# A nanobody at the surface of ribosomal protein uL22

The surface covered on uL22, a protein of the bacterial large ribosomal subunit, takes in one face of a helix, the loop leading into it, a neighboring strand and a stretch near the C-terminus. The binder is a nanobody, with binding loops CDR1, CDR2 and CDR3. The structures and binding effects described here come from prediction, not measurement.

Target sequence: MESRAISRYNRVSARKARLVADVVRGLPVEQAVHALELMPKKAAPIIQKTILAAVANARQKDEAMGMSEADFVISEIIVEEGPTQKRIRARAQGRAFRIRKRTSHIKVTVAAGVETDNAAAGE

Starting nanobody: QVQLQESGGGLVQAGGSLRLSCKASGIILELYFVTWYRQAPGKERELVALIYVAGGTETVDSVKGRFTISRDNVQNTVYLEMNNLKPEDTAVYYCNAYLESRRRLYWGQGTQVTVSS

Structure prediction before any mutation:
Amino acid sequence: MESRAISRYNRVSARKARLVADVVRGLPVEQAVHALELMPKKAAPIIQKTILAAVANARQKDEAMGMSEADFVISEIIVEEGPTQKRIRARAQGRAFRIRKRTSHIKVTVAAGVETDNAAAGE
Amino acid sequence: QVQLQESGGGLVQAGGSLRLSCKASGIILELYFVTWYRQAPGKERELVALIYVAGGTETVDSVKGRFTISRDNVQNTVYLEMNNLKPEDTAVYYCNAYLESRRRLYWGQGTQVTVSS
Repeated sequence: MESRAISRYNRVSARKARLVADVVRGLPVEQAVHALELMPKKAAPIIQKTILAAVANARQKDEAMGMSEADFVISEIIVEEGPTQKRIRARAQGRAFRIRKRTSHIKVTVAAGVETDNAAAGE
Repeated sequence: QVQLQESGGGLVQAGGSLRLSCKASGIILELYFVTWYRQAPGKERELVALIYVAGGTETVDSVKGRFTISRDNVQNTVYLEMNNLKPEDTAVYYCNAYLESRRRLYWGQGTQVTVSS
């Protein structure tokens, strides 16, 4: 069972977002969320929020009621280039020039089905 | 069969040091994403440190500068070096190992760390 979330028009380049996405692709959600919290990267909180949104969407389904973040894996994370935003910036002496701001779209799919062996024992 | 075995825990005074080991059999730990967790009585388990397959590491802010995760591929072991220990570090420490290609997560049995004031 899979579920998706999309974050569109993020003000981070697709290249920079892919670097972060590559680190967490395929990880269990619980570990990925923690890893993203520790990263000093602009894309990290964006990807984290998108992962958590995908899990929330999964939890709305009857078959996933009662599941936690530990039950999901990041099965797919795709970063696409968005529109380049053009901005006008004034300079001293009244001159203006253009600034280009890259954007990106981030698509996260989560899937249930992490197999766990030797569950942690209390003692 | 696959086993992760933690060792190196014990009773230590505040300010002291311990090195935990997570030794694996039945798998090649180098191919795994490895995480140390801890769980104090009555609390949910919390992540402490992790090491990626590529070798990069992260530690949570509460132990940054005091704890270091590392991997010895020859010994098939991941370590957690704990320095300047505090009573709030008292917990059962667990390692786990995750293999993406199989979506398979293994846990160790845990090792007790007790830090006295």

Residues are numbered sequentially along each chain, not by an antibody scheme. Each variant is made from, and compared with, the template: the best design so far. Edits are always in the binder.

## The CDR loops along the helix and tail

The CDR3 edit p.Tyr106Leu is predicted to leave binding about unchanged. Leucine lies against the target's Asp117 as tyrosine did, so the ring seems dispensable, although the salt bridge from binder Arg104 to target Glu115 disappears. The starting design remains the template.

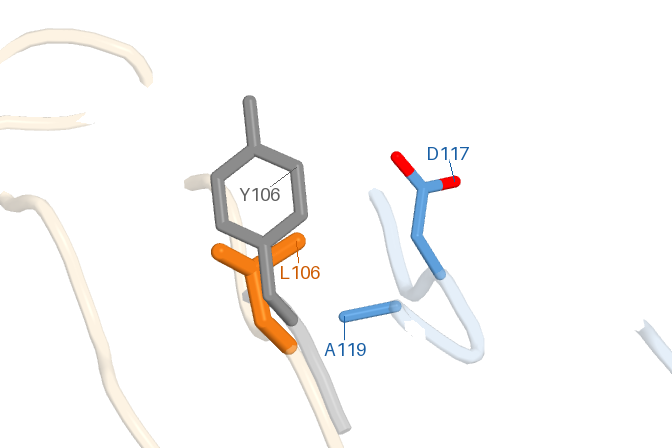
The edit p.Tyr106Leu, with the old side chain gray, the new one orange, and target Asp117 and Ala119 blue. Dashes in these pictures mark polar contacts in a single prediction; the text follows the consensus of the predictions, so the two can differ.

Together, p.Phe33Tyr, p.Tyr52Arg and p.Tyr106Phe are predicted to impair binding. In the template, Phe33 of CDR1 touches target Leu27 and Gln31, Tyr52 of CDR2 covers target Val23 and Ala35, and Tyr106 meets target Asp117. A charge may suit the nonpolar patch under position 52 poorly, but the variant has no reliable pose and no edit can be singled out.

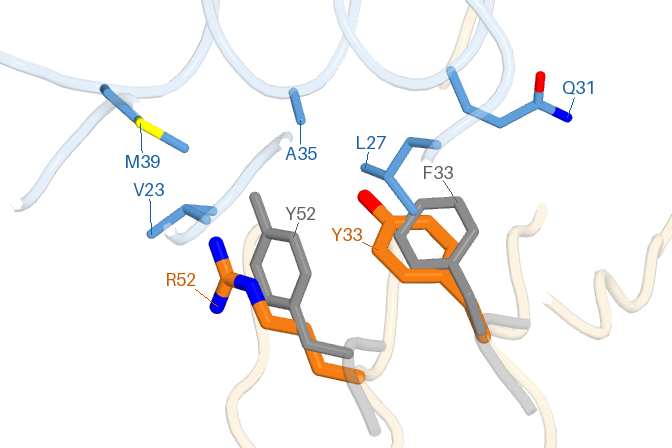
The edits p.Tyr52Arg and p.Phe33Tyr near target Val23, Leu27, Gln31 and Ala35.

With p.Tyr98Asp in CDR3, binding is predicted to be severely impaired. The tyrosine hydrogen-bonds to the backbone of target Gly26 and rests on Leu27 and Pro28 in the same loop. The variant cannot be placed with confidence, but aspartate is probably too short and too polar to do either job.

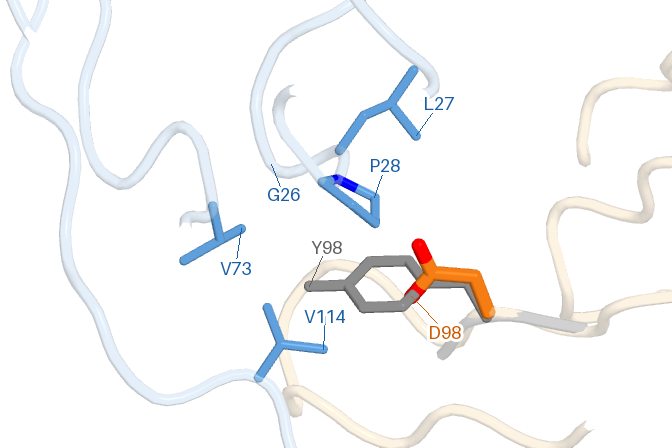
The edit p.Tyr98Asp, overlaid on the template's pose, near target Gly26, Leu27 and Pro28.

Combining p.Tyr52Val, p.Glu58Asp and p.Glu100Asn is predicted to impair binding. Each shortens a side chain that reached the target: Tyr52 to Val23 and Ala35, Glu58 of CDR2 to Leu38, and Glu100 of CDR3 to Gly26. Lost reach is a plausible cause, though the pose is uncertain and the effects cannot be separated.

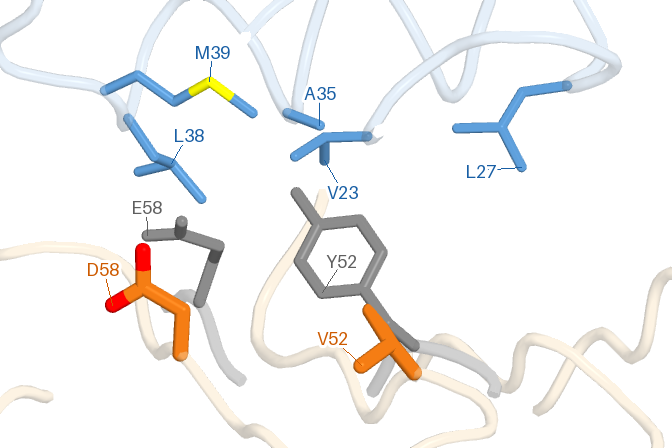
The edits p.Tyr52Val and p.Glu58Asp near target Val23, Ala35 and Leu38.

For p.Tyr52Pro, p.Arg102Tyr and p.Tyr106Arg together, the prediction is greatly impaired binding. Binder Arg102, in CDR3, had no steady partner, whereas the tyrosines covered target Val23, Ala35 and Asp117. Proline could distort CDR2, but without a dependable pose that is only a guess.

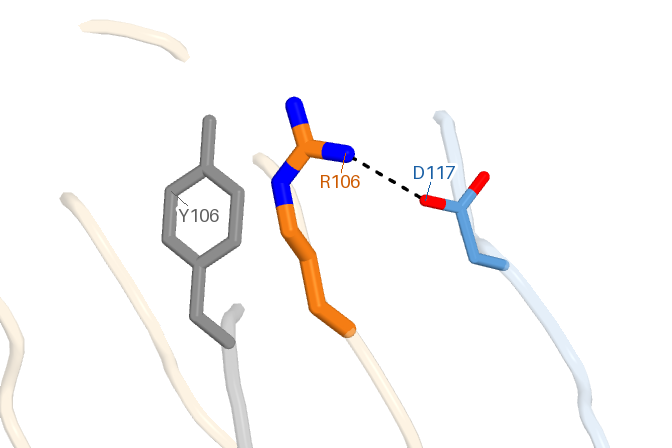
The edit p.Tyr106Arg beside target Asp117.

The CDR3 charge reversal p.Arg103Glu is predicted to impair binding sharply. Arginine lay on target Val73 and made a backbone hydrogen bond with target Glu115. No clear pose emerges, but the target's Asp71, Glu115 and Asp117 may repel an added negative charge. After all these variants, the template is still the starting design.

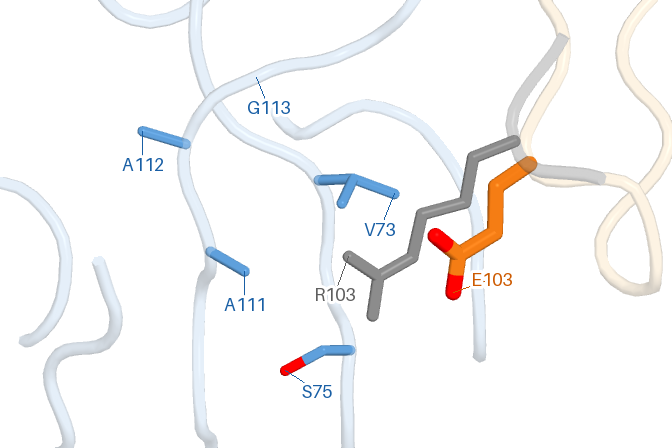
The edit p.Arg103Glu near target Val73, Ser75 and Gly113.

## The helix face and the loop before it

A variant carrying p.Leu50Tyr, p.Glu58Asn and p.Tyr106Asn is predicted to improve binding greatly, and becomes the template. In CDR2, Leu50 touched target Ala35, whereas Tyr50 lies against Gln31 and His34 on the helix and hydrogen-bonds to the histidine. Position 58 trades target Leu38 for His34, and position 106 leaves target Asp117 and only grazes Glu115.

The whole binder shifts. Its Phe33 gains target Pro28, its Thr35 meets target Gln31, and its framework Tyr37 hydrogen-bonds to target Glu30. Meanwhile binder Tyr52 leaves target Val23, and binder Arg103 and Leu105 lose their backbone bonds to target Glu115. This variant alone cannot divide the credit among its edits.

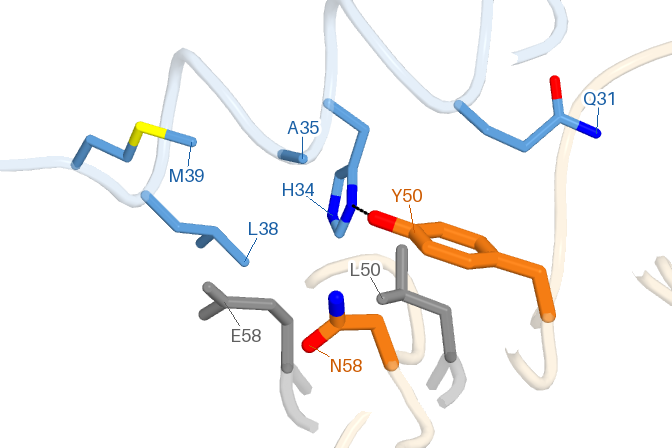
The edits p.Leu50Tyr and p.Glu58Asn near target Gln31, His34, Ala35 and Leu38.

Next, p.Tyr98Lys is predicted to impair binding heavily, so it is dropped. The tyrosine now spans target Gly26, Leu27, Pro28 and Val73, still bonding to the Gly26 backbone. Although the variant's placement is unresolved, lysine and aspartate both fare badly here, which suggests that the site prefers a neutral ring to either charge.

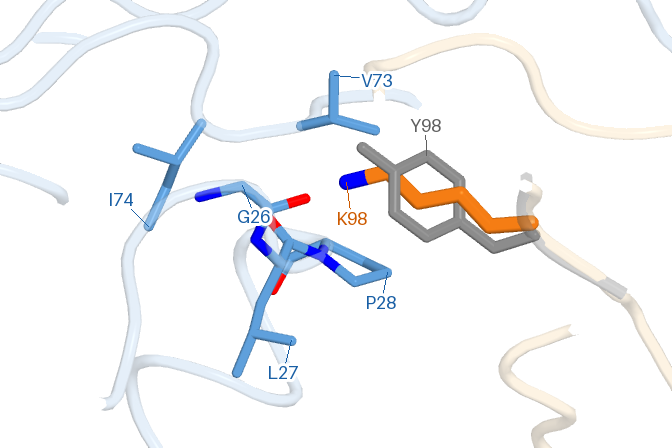
The edit p.Tyr98Lys, overlaid on the template's pose, near target Gly26, Pro28 and Val73.

The reversion p.Tyr50Leu is predicted to impair binding and is not kept. Leucine returns to target Ala35, giving up Gln31 and His34, and the pose shifts. Binder Tyr52 regains target Val23, binder Tyr37 swaps target Glu30 for His34, and the recently gained contacts of binder Phe33 and Thr35 vanish. This isolates Tyr50 as a contributor to the earlier gain, probably because it both packs and hydrogen-bonds.

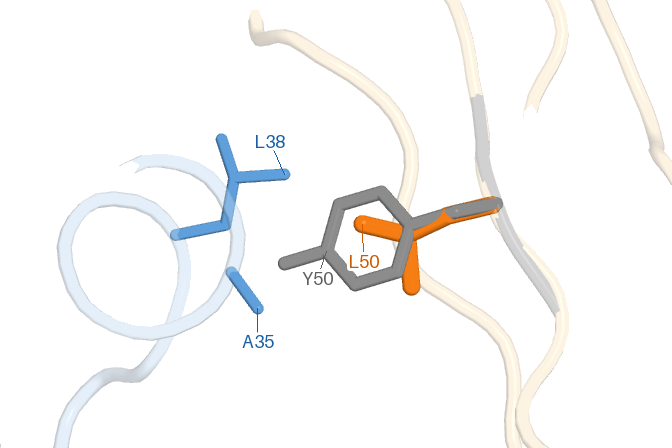
The edit p.Tyr50Leu, with the template overlaid on the new pose, near target Ala35 and Leu38.

In CDR1, p.Phe33Leu is predicted to improve binding and joins the template. The smaller side chain keeps target Pro28 and Gln31 but releases Leu27. Binder Glu44, in the framework, gains a salt bridge with target Arg59, while binder Thr35 and Tyr37 lose their respective contacts with target Gln31 and Glu30. Leucine may let the binder settle more comfortably, but this mixed exchange does not clearly explain the gain.

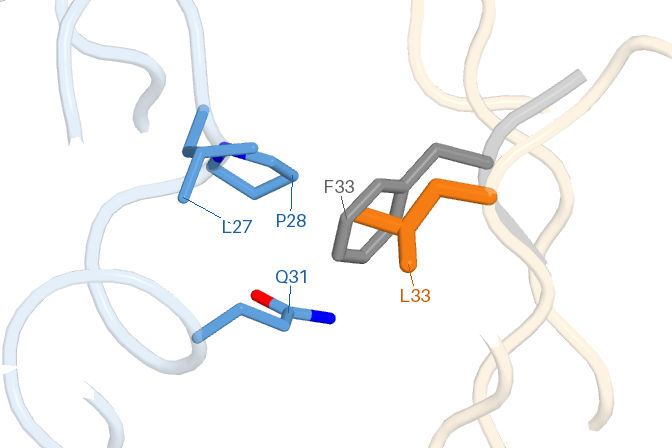
The edit p.Phe33Leu near target Leu27, Pro28 and Gln31.

## CDR3 at the strand and loops, CDR2 at the helix

The CDR3 edit p.Leu105Pro is predicted to impair binding drastically. Leucine nestles among target Pro28, Asp71, Val73 and Gly113, and its backbone hydrogen-bonds to that of Gly113. The variant has no trustworthy pose, but proline lacks both leucine's reach and a backbone NH, and either loss could matter.

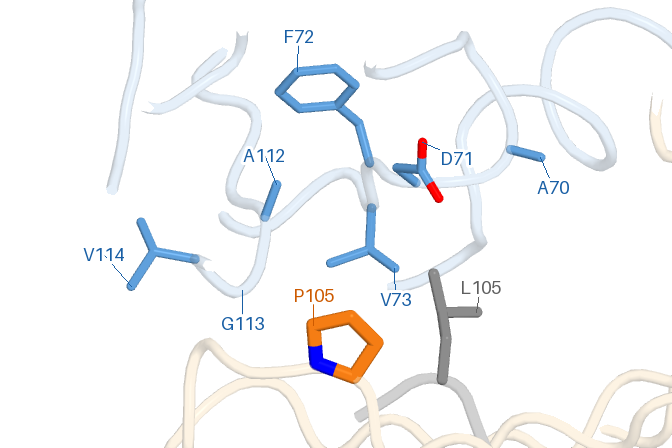
The edit p.Leu105Pro near target Asp71, Val73 and Gly113.

Substantially impaired binding is predicted for p.Tyr50Met. Methionine has length, but neither the flat ring nor the hydroxyl that tyrosine presents to target Gln31 and His34. That may be why no well-defined complex appears.

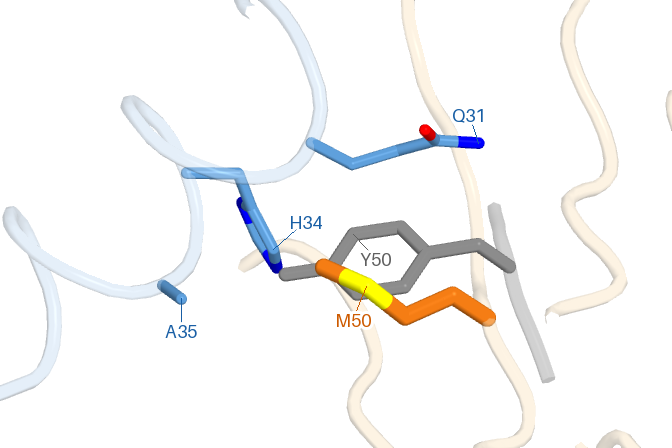
The edit p.Tyr50Met near target Gln31, His34 and Ala35.

Although chemically conservative, p.Glu100Asp is predicted to impair binding markedly. Glutamate rests against target Gly26, and aspartate keeps the charge with one methylene less. Reach may matter, but the new pose is uncertain and this modest contact hardly explains so large an effect.

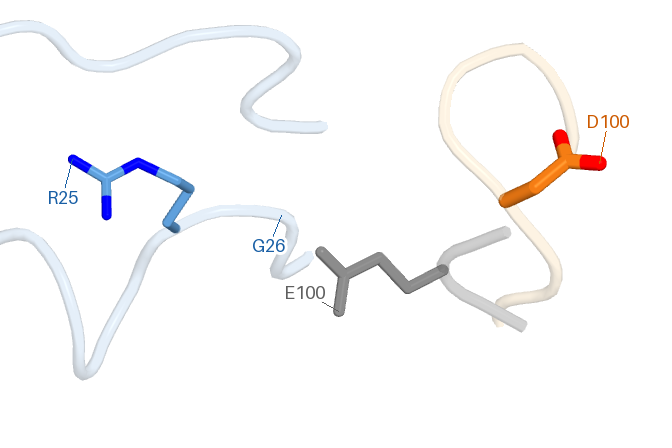
The edit p.Glu100Asp, overlaid on the template's pose, near target Arg25 and Gly26.

With p.Leu105Asp, the model predicts badly impaired binding. The variant finds no convincing position. In the template's pose, a carboxylate would replace leucine's nonpolar contact with target Pro28 and Val73 and sit near target Asp71, a likely mismatch in both polarity and charge.

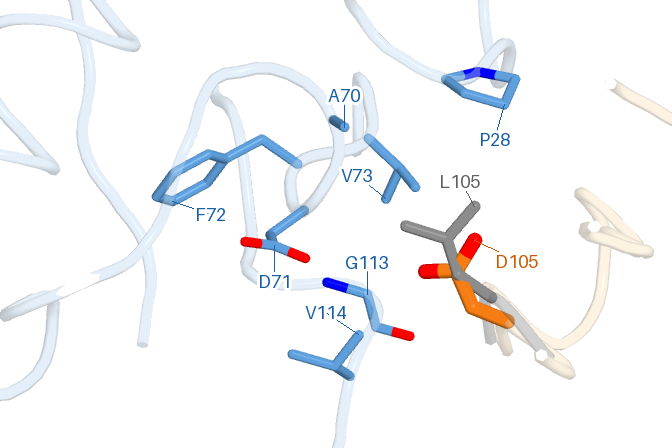
The edit p.Leu105Asp, overlaid on the template's pose, near target Pro28, Asp71 and Val73.

Repeated now that the template carries Leu33, p.Tyr50Leu is predicted to impair binding strongly. It again removes the tyrosine that engages target Gln31 and His34, but this time no credible alternative pose appears. The cost of an edit can apparently depend on the rest of the binder. None of the edits since p.Phe33Leu is retained.

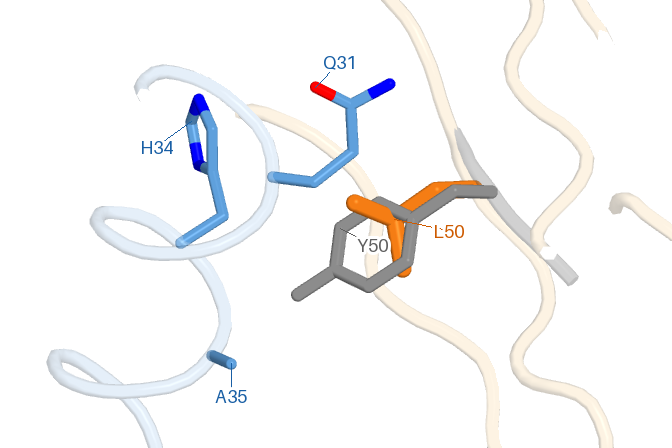
The edit p.Tyr50Leu near target Gln31, His34 and Ala35.

The CDR2 edit p.Asn58Ala is predicted to improve binding and is carried forward. Asparagine leaned on target His34, which alanine scarcely reaches. Less contact does not itself explain a gain, though removing a polar group that made no hydrogen bond to the target might ease crowding or the cost of shedding water.

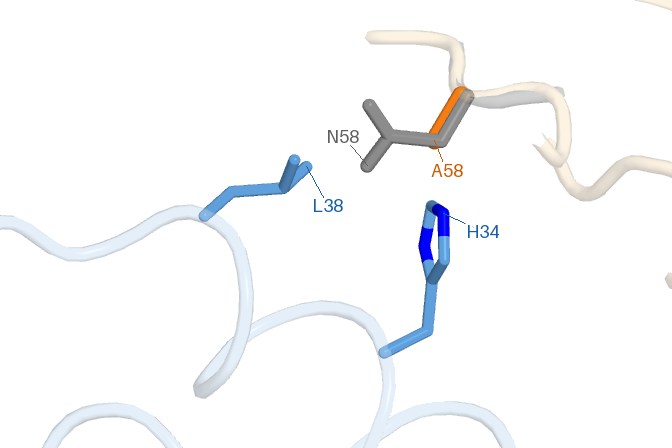
The edit p.Asn58Ala near target His34 and Leu38.

For p.Leu105Val, binding is predicted to be considerably impaired. Valine leaves the site formed by target Pro28, Asp71, Val73 and Gly113, instead touching Val114 and pairing its backbone with Glu115. As the pose shifts, binder Tyr50 gains a bond to the target's Gln31 backbone and binder Tyr52 meets target Leu27. However, binder Arg103 loses its bond to the target's Ser75 backbone, and framework Trp107 leaves target Ala70. Taken with proline and aspartate, this suggests that the site needs leucine's length and shape as well as its nonpolar character.

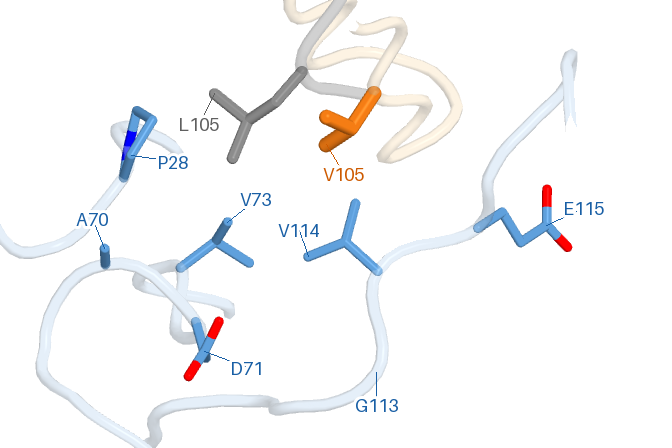
The edit p.Leu105Val near target Pro28, Val73, Gly113, Val114 and Glu115.

The edit p.Tyr50Asn is predicted to impair binding severely, leaving the template unchanged. Asparagine can form hydrogen bonds, but it is probably too small to cover target Gln31 and His34 as tyrosine does. Its pose remains undetermined.

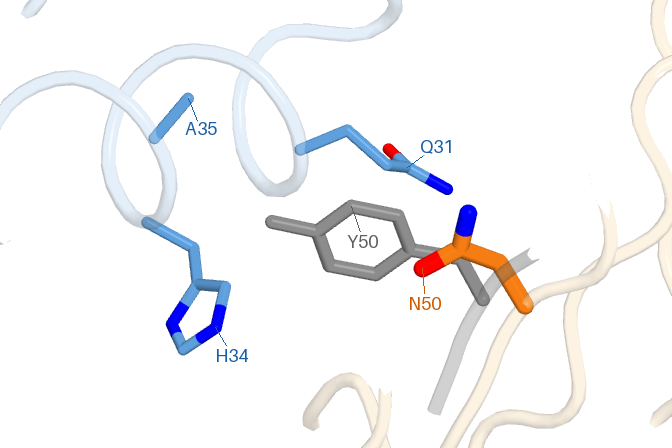
The edit p.Tyr50Asn near target Gln31, His34 and Ala35.

## The interface as a whole

The best design differs from the start by p.Phe33Leu, p.Leu50Tyr, p.Glu58Ala and p.Tyr106Asn. It is predicted to bind far better, and its interface is modelled with confidence.

Final nanobody: QVQLQESGGGLVQAGGSLRLSCKASGIILELYLVTWYRQAPGKERELVAYIYVAGGTATVDSVKGRFTISRDNVQNTVYLEMNNLKPEDTAVYYCNAYLESRRRLNWGQGTQVTVSS

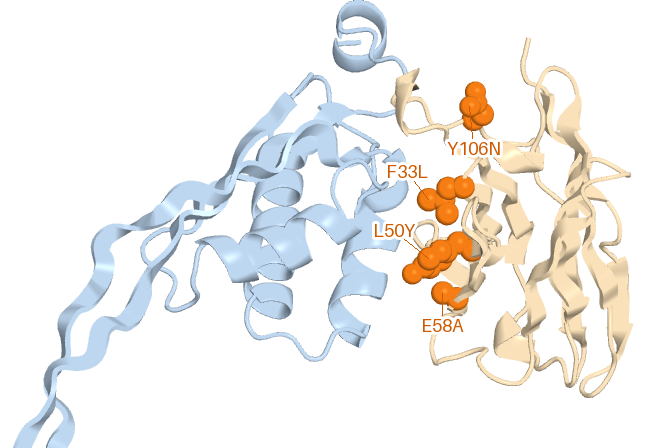
The final complex, with the target pale blue, the binder pale orange, and side chains that differ from the start as orange spheres.

On the target's helix, the predictions favor a tyrosine at binder position 50, packing against Gln31 and His34 and hydrogen-bonding to the latter. Nearby they prefer leucine to phenylalanine at binder position 33, and alanine to asparagine at 58. Binder Thr35, Tyr37, Leu47 and Thr59 also engage this helix in the model, and binder Glu44 pairs with target Arg59, though none of these was varied.

In CDR3, they favor Tyr98 across the target's Gly26 loop, a full-length glutamate at 100, and Leu105 between target Pro28, Val73 and Gly113. Binder Arg103 lies along the target's strand and Arg104 pairs with target Glu115, while position 106 appears to contribute little directly.

The predictions argue against losing the tyrosine at binder position 50 or 98, shortening the side chain at 100 or 105, and placing negative charge at 98, 103 or 105.